Tuning a nanobody against a STAS domain

The nanobody in this exercise covers a mixed surface on a STAS domain-containing protein from Nitrospirota. Exposed strands offer both polar and hydrophobic side chains, proline-containing loops flank them, and the face of a helix lies alongside. All structures and outcomes here are computational predictions, not measurements.

Target sequence: MMTEPSGTNTPQAQAENPRHLAPIGDLSIFEAGEFKEALVKLMANEGLVSLDLSNVDRVDTAAIQLMLAARKQARMLVMGIPEDLQDKLKQLGFTGQLSE

Starting nanobody: QLQLVESGGGLVQAGGSLRLSCTASGSTLSMGWFRQGPGKEREFVAYINLISGKTYYADSVKGRFTISRDNAKNTLYLQMNSLKSEDTAVYYCAAWRGEFSVEGVWGKGTRVTVSS

Folding the sequences together gives this model.
Amino acid sequence: MMTEPSGTNTPQAQAENPRHLAPIGDLSIFEAGEFKEALVKLMANEGLVSLDLSNVDRVDTAAIQLMLAARKQARMLVMGIPEDLQDKLKQLGFTGQLSE
Amino acid sequence: QLQLVESGGGLVQAGGSLRLSCTASGSTLSMGWFRQGPGKEREFVAYINLISGKTYYADSVKGRFTISRDNAKNTLYLQMNSLKSEDTAVYYCAAWRGEFSVEGVWGKGTRVTVSS
Repeated sequence: MMTEPSGTNTPQAQAENPRHLAPIGDLSIFEAGEFKEALVKLMANEGLVSLDLSNVDRVDTAAIQLMLAARKQARMLVMGIPEDLQDKLKQLGFTGQLSE
Repeated sequence: QLQLVESGGGLVQAGGSLRLSCTASGSTLSMGWFRQGPGKEREFVAYINLISGKTYYADSVKGRFTISRDNAKNTLYLQMNSLKSEDTAVYYCAAWRGEFSVEGVWGKGTRVTVSS
């Protein structure tokens, strides 16, 4: 019977493929249950994640807070923030906190 | 089942150019190129959202690499100019069919070796 030497198995996380979201249209925590669930999946493992916001229209404050929380927890590339959302982030005092 | 097939990899001298191709068997929402160098984790290279047309590049390739799409051929391209030894990697095409398709679909990769 086998011996599987433990020396060949590394206990590091195997984040093989970067994970990604590209939502379309309005984002609200109440209207976009799929977005909330997808964000949970996006954050489930450590590793590189990306978020493409170039096709979003409206984003409520709750969805913004979820995205900001995710940004703090992971190496997240946020791409394509529309002008309207950039303006809203600025008005709320979050300039640069989603993209940087 | 969506399938992605990369091609165009090979051996090239530093300063040279290569163009990678990725043909998708069906419609996609967004696509990108990632790479994995020897002993390194897979890293982002370039990305295009096929609805908005927006592109994004890793800082290490900005100005040297260009991502583009031929809609008629369902083919994604990566034009790589001014290649450096640091660009040596297996390059992977990735595609996402839906806005919430977190894991994406990935090709088998095409190897690029840049010799000095």

Residues are numbered sequentially along each chain, not by an antibody scheme. On the target, the strands carry His20, Asp52 and Met79, the loops Pro18, Pro23 and Ile24, and the helix Glu34, Phe35 and Ala38. Every mutation is in the binder, and each variant is compared with its parent, the best design so far.

1. The first variant combines Y47G and E99D. Tyr47 hydrogen-bonds to the target's His20 and Asp52 and rests against Met79, while Glu99 lies over target Pro23 and Ile24, bonding to the backbone of Ala22 and Ile24. The pair is predicted to impair binding severely. No reliable pose emerges, so the cause is uncertain, but glycine would leave a gap where the ring covers the strands.

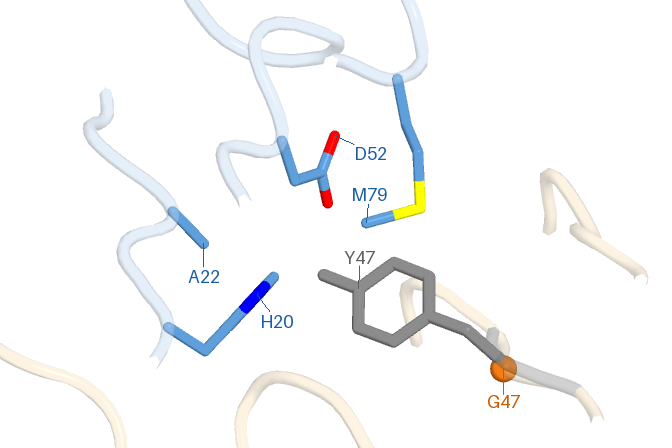
Y47G laid onto the parent's pose, with the old side chain in gray, the new residue in orange and target His20, Ala22, Asp52 and Met79 in blue. In every panel, a dashed line is a polar contact in that particular model; the text counts only contacts that most of the models share.

2. Next come L29I, S52G and E99I. Leu29 and Glu99 both touch the target's Ile24, and Ser52 hydrogen-bonds to target Ser54. Predicted binding is greatly impaired, and the nanobody cannot be placed with confidence. Removing polar side chains at 52 and 99 may cost hydrogen bonds, though the three effects cannot be separated.

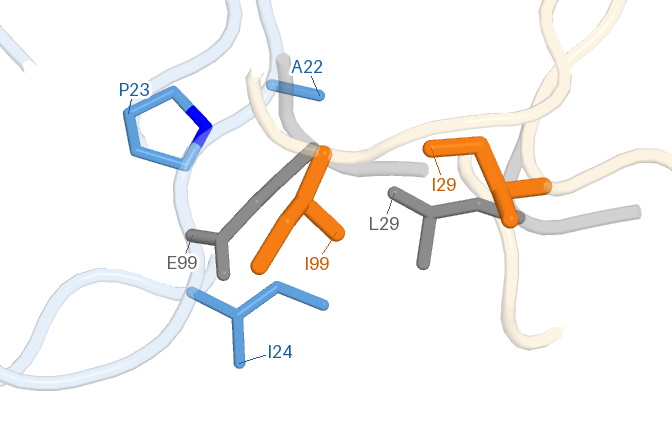
E99I and L29I beside target Ala22, Pro23 and Ile24.

3. Y47N and Y56F alter two tyrosines that lean on the target's Met79, the first also bonding to His20 and Asp52. Together they are predicted to impair binding sharply, leaving no dependable pose. Phenylalanine keeps the ring at 56, so the much shorter asparagine at 47 is the likelier cause.

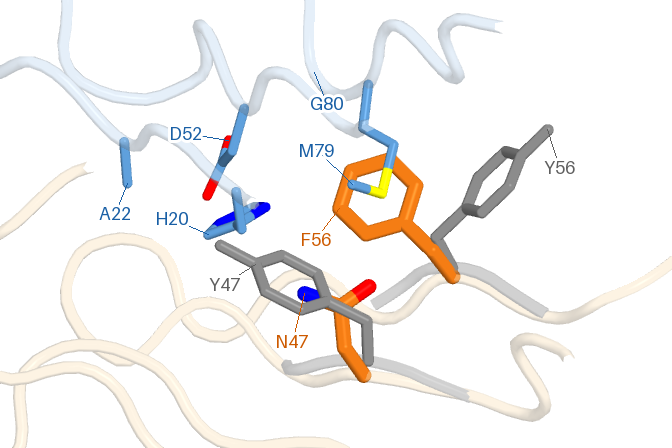
Y47N and Y56F on the parent's pose, near target His20, Asp52, Met79 and Gly80.

4. K54Y changes a lysine that touches only the target's Ser54, and E99Q removes the charge lying over target Pro23 and Ile24. This variant is predicted to improve binding and becomes the parent. Tyr54 extends from target Ser54 to Met79 and Gly80, hydrogen-bonding to the glycine's backbone. Gln99 keeps its packing and its bond to target Ile24 but loses the backbone pairing with Ala22. The ring's broader coverage plausibly explains the gain, although glutamine may contribute.

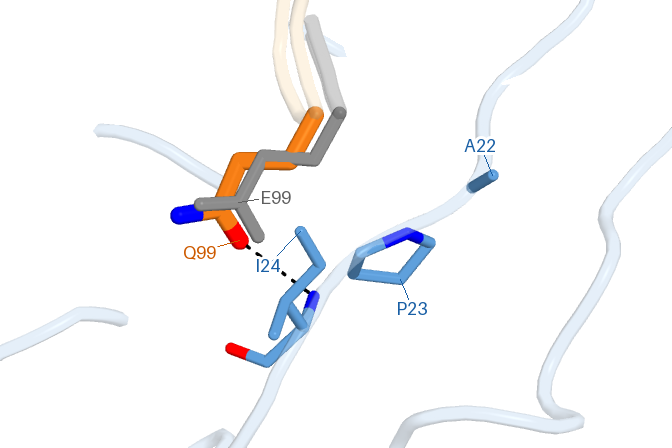
E99Q against target Ala22, Pro23 and Ile24.

5. Y47T is paired with I51Y. Tyr47 spans the target's His20, Asp52 and Met79, and Ile51 sits against target Asn55. The mutations are predicted to impair binding. Thr47 only grazes target Met79 and makes none of the tyrosine's hydrogen bonds, while Tyr51 reaches target Ile24 as well as Asn55. Extra contact on the loops apparently cannot repay the loss on the strands.

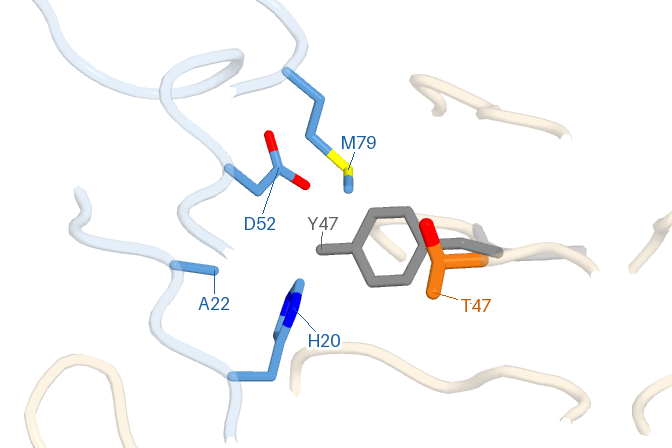
Y47T facing target His20, Ala22, Asp52 and Met79.

6. This variant carries L29M, F100W and G104P. Leu29 touches the target's Ile24, Phe100 lies on its helix at Glu34, Phe35 and Ala38, and Gly104 has no consistent partner. Predicted binding improves, and all three are carried forward. Met29 stays on target Ile24, Trp100 covers target Leu27, Glu31, Glu34 and Phe35, and Pro104 meets target Pro18, although the binder's Val102 gives up some packing. The larger ring may bury more of the helix, and proline may stiffen the binder's loop while adding contact.

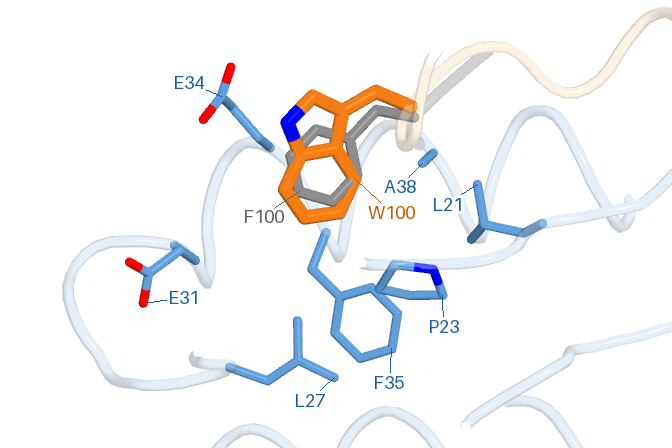
F100W among target Leu27, Glu31, Glu34, Phe35 and Ala38.

7. M29V shortens the side chain on the target's Ile24, and L50S replaces a leucine with no lasting target contact. The combination is predicted to improve binding, making it the new parent. Val29 touches target Ala22 as well as Ile24, Pro104 picks up target Asn17, and Ser50 remains without a steady partner. A compact valine may fit the loop better than a flexible methionine, but an indirect effect of Ser50 is also possible.

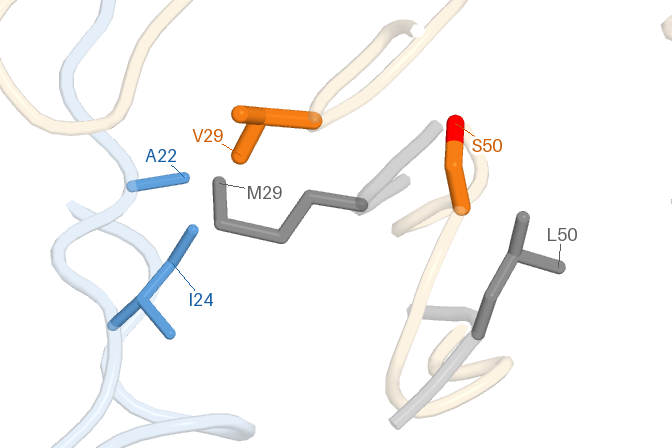
M29V and L50S, shown with target Ala22 and Ile24.

8. Y47A and E103M replace the tyrosine bonded to the target's His20 and Asp52 and a glutamate bonded to its Asn17. The prediction is that they impair binding heavily, and no trustworthy pose results. Alanine's methyl group is probably too small to stand in for the ring, though methionine also forfeits a side-chain hydrogen bond.

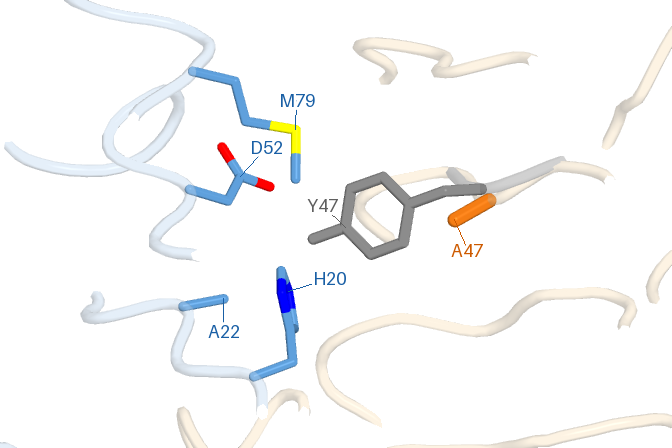
Y47A overlaid on the parent's pose, with target His20, Ala22, Asp52 and Met79.

9. V102I and P104S fall in the same binder loop. Val102 nestles against the target's Arg19, Lys41 and Leu42 and pairs its backbone with His20, while Pro104 rests on target Asn17 and Pro18. Binding is predicted to be impaired. Ile102 trades target Lys41 for Leu21 and loses the backbone pairing, and Ser104 scarcely reaches the target. Added bulk at 102 or added flexibility at 104 may shift the loop out of place.

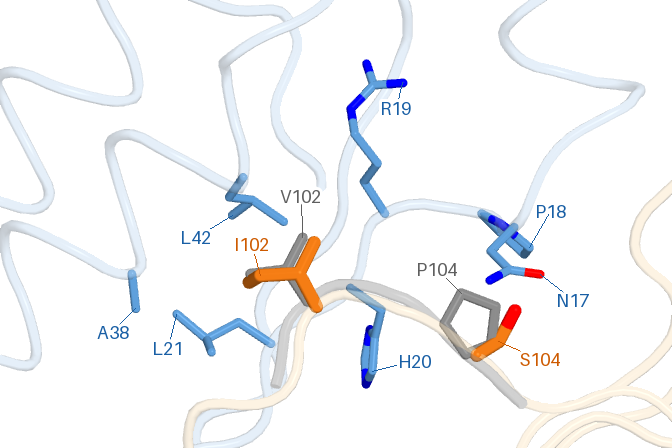
V102I and P104S along target Asn17 to Leu21, with Ala38 and Leu42.

10. Y47D and W100N exchange two aromatic residues for small polar ones. Tyr47 covers the target's His20, Asp52 and Met79, and Trp100 covers its Leu27 and helix face. These mutations are predicted to impair binding drastically, and the complex has no well-defined arrangement. Both broad contacts are presumably lost, and Asp47 would bring a negative charge toward the target's Asp52.

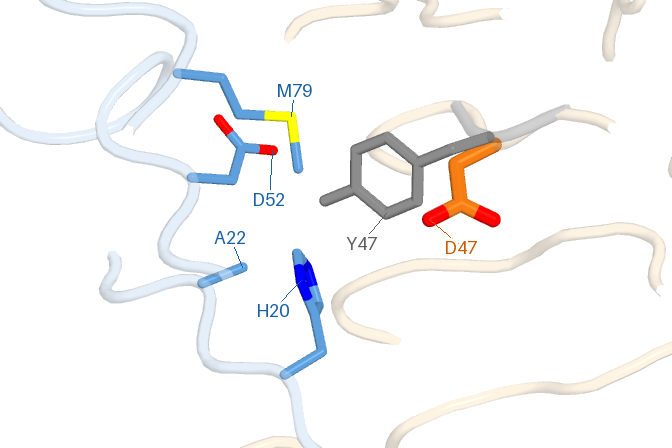
Y47D placed on the parent's pose, opposite target His20, Ala22, Asp52 and Met79.

11. N49R and S52T enlarge two small polar residues. Asn49 hydrogen-bonds to the target's Asp52 and Ser54, and Ser52 bonds to target Ser54 and touches Asn55. Predicted binding is strongly impaired. Arg49 does form a salt bridge with target Asp52 and bonds to the backbone of Ala22, Pro23 and Asp52. However, the bonds to target Ser54 vanish and the binder's Ile51 loses its packing, suggesting that larger side chains disturb a close fit even while making attractive contacts.

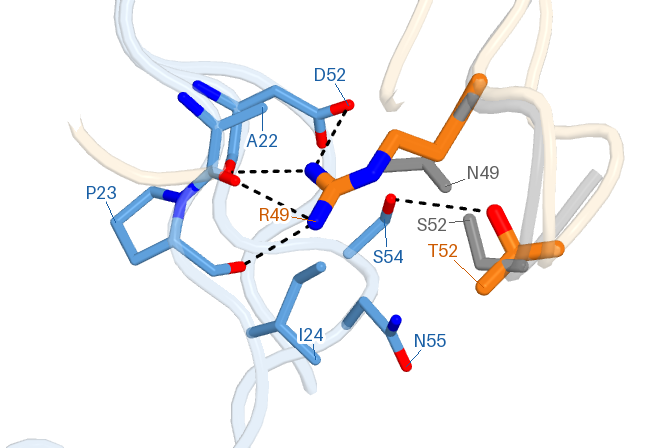
N49R and S52T near target Ala22, Pro23, Asp52, Ser54 and Asn55.

12. V29N changes the valine on the target's Ala22 and Ile24, while Y54K restores lysine in place of the ring on target Ser54, Met79 and Gly80. The variant is predicted to impair binding by a wide margin. Asn29 still touches target Ile24 and bonds to the Ala22 backbone, but Lys54 reaches only target Ser54. This supports a role for the ring at 54, though a polar amide may also be a poor neighbor for the target's Ile24.

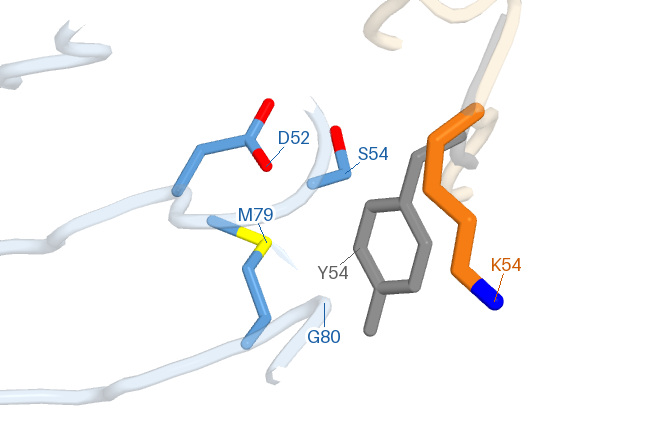
Y54K beside target Asp52, Ser54, Met79 and Gly80.

13. W100H and V102S act on the tryptophan spread across the target's helix and the valine against its Arg19, Lys41 and Leu42. They are predicted to impair binding greatly. His100 retains only target Glu34. Ser102 keeps the backbone pairing with target His20 and touches Arg19 and Leu21, but leaves Lys41 and Leu42. Lost nonpolar packing on the helix is the likely reason, and a new salt bridge from Glu103 to target Arg19 does not make up for it.

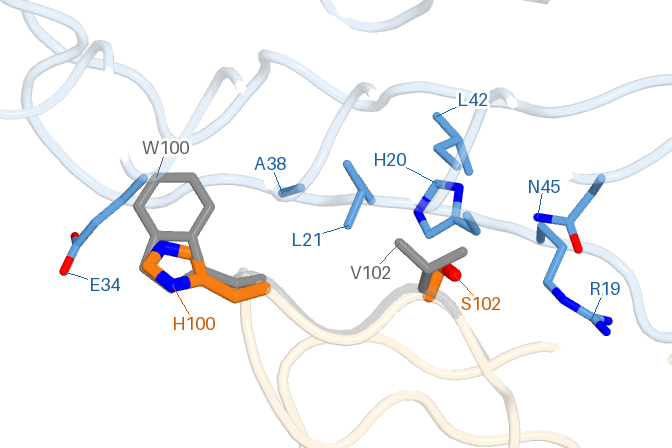
V102S and W100H with target Arg19, His20, Leu21, Glu34, Ala38 and Leu42.

14. I51H comes with W96T. Ile51 contacts the target's Ile24 and Asn55, and Trp96 leans on target His20. Binding is predicted to be severely impaired, with no credible pose to inspect. Threonine may leave the target histidine partly uncovered, or a polar ring may not suit position 51, but neither mutation is tested alone.

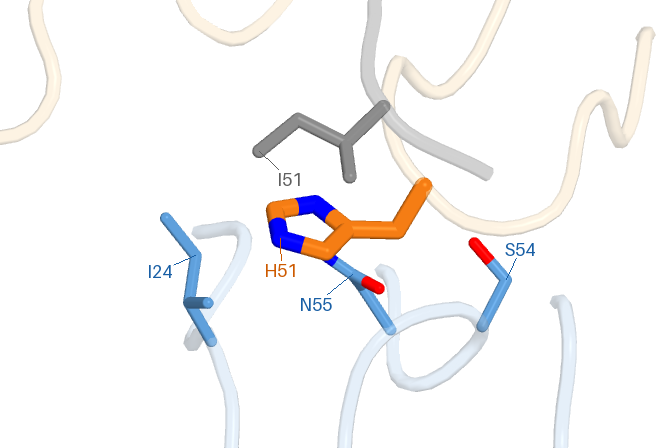
I51H set on the parent's pose, near target Ile24, Ser54 and Asn55.

15. S52E replaces the serine bonded to the target's Ser54, and Q99V the glutamine that lies on target Pro23 and Ile24 and bonds to the latter's backbone. A large impairment of binding is predicted. Glu52 merely brushes target Asn55, and both it and the binder's Asn49 lack bonds to target Ser54. Val99 keeps the packing without the hydrogen bond. Disruption around the target serine is a plausible cause, perhaps compounded by a branched residue at 99.

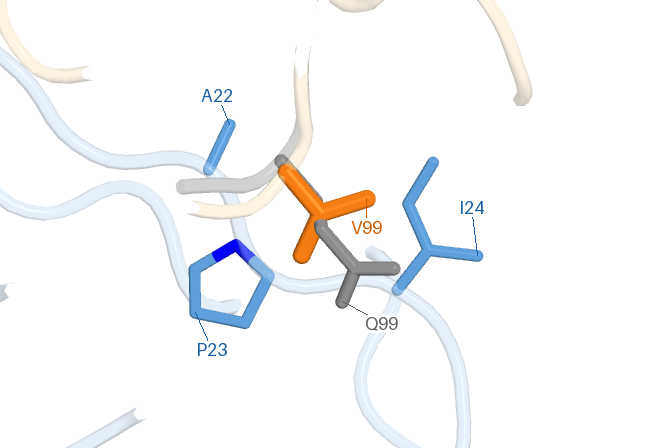
Q99V over target Ala22, Pro23 and Ile24.

16. Y47E and Y56H change the tyrosines over the target's strands, where Tyr47 meets His20, Asp52 and Met79 and Tyr56 meets Leu77 and Met79. The pair is predicted to impair binding profoundly, and the binder's position becomes uncertain. More polar side chains probably cover the target methionine poorly, and glutamate may be repelled by target Asp52.

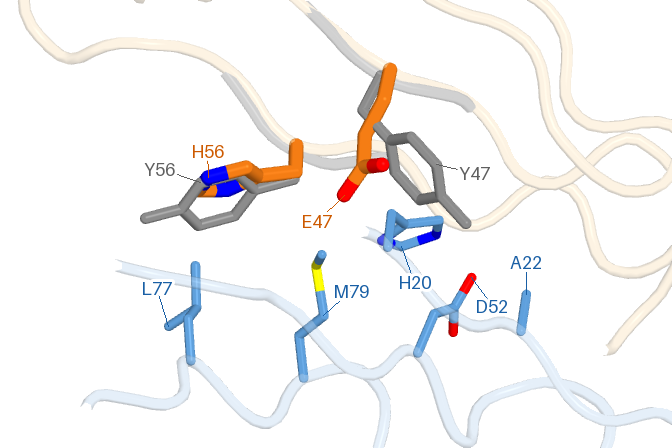
Y47E and Y56H on the parent's pose, with target His20, Asp52, Leu77 and Met79.

17. Y54F removes the hydroxyl from the ring on the target's Ser54, Met79 and Gly80, and S101Y enlarges a serine that only skims target His20 and Leu21. Predicted binding is essentially unchanged, so the parent stays. Phe54 packs as the tyrosine does, and Tyr101 engages the target no more than serine. The ring at 54 therefore seems to matter more than its hydroxyl.

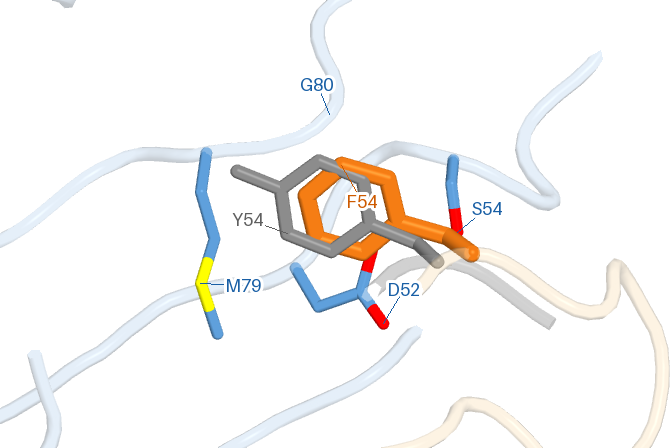
Y54F next to target Asp52, Ser54, Met79 and Gly80.

18. N49H and Q99W put rings in place of two amides, Asn49 bonded to the target's Asp52 and Ser54, and Gln99 lying on its Pro23 and Ile24. They are predicted to impair binding very substantially, and no convincing pose is found. Histidine may crowd the polar site, as arginine seems to in variant 11, or tryptophan may be too bulky for the target loop.

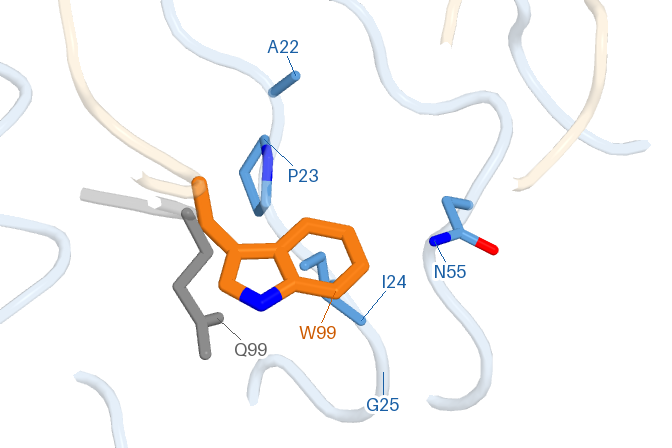
Q99W laid over the parent's pose, beside target Ala22 to Gly25 and Asn55.

19. Q99N shortens the glutamine bonded to the backbone of the target's Ile24, and E103L replaces the glutamate bonded to target Asn17. Binding is predicted to stay about the same, and the parent is kept. Asn99 still lies on target Pro23 and Ile24 without the hydrogen bond, while Leu103 settles against target Arg19. Either the lost bonds matter little or the new packing offsets them, so the missing bond at 99 may not account for variant 15.

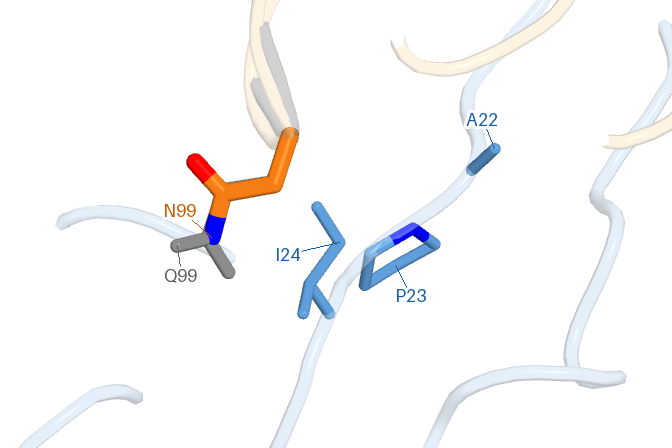
Q99N alongside target Ala22, Pro23 and Ile24.

The best design overall is variant 7, which is predicted to bind far better than the starting nanobody. It differs from the start by L29V, L50S, K54Y, E99Q, F100W and G104P.

Final nanobody: QLQLVESGGGLVQAGGSLRLSCTASGSTVSMGWFRQGPGKEREFVAYINSISGYTYYADSVKGRFTISRDNAKNTLYLQMNSLKSEDTAVYYCAAWRGQWSVEPVWGKGTRVTVSS

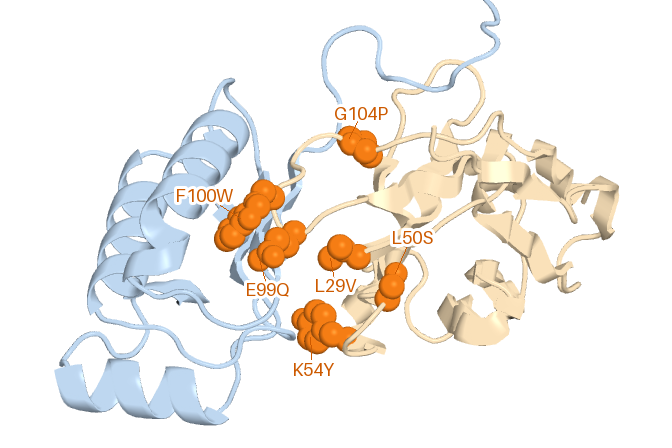
The final complex, with the target in pale blue, the binder in pale orange and the side chains that differ from the start as orange spheres.

Against this target, the predictions favor aromatic cover on the strands and helix, with compact residues between. Because mutations always come in groups, each preference is an inference. On the strands, the binder's Tyr47 engages target His20, Asp52 and Met79, supported by Trp96 on the histidine and by Tyr56 and a tyrosine or phenylalanine at 54 on the methionine. Toward the helix, the favored residues are a large ring at 100 and a valine at 102 whose backbone pairs with target His20. The target's loops suit Val29, Ile51 and Pro104, along with a neutral amide at 99, while the small, polar Asn49 and Ser52 hold target Ser54. Binder positions 101 and 103 appear more tolerant.

The predictions argue most consistently against small or acidic replacements for Tyr47, since every variant that loses this ring fares worse. They also disfavor enlarging binder positions 49 and 52, shrinking the rings at 96 and 100, and putting polar side chains in place of the packing at 29, 102 and 104. A new salt bridge or hydrogen bond is not expected to help if it comes at the expense of the surrounding fit.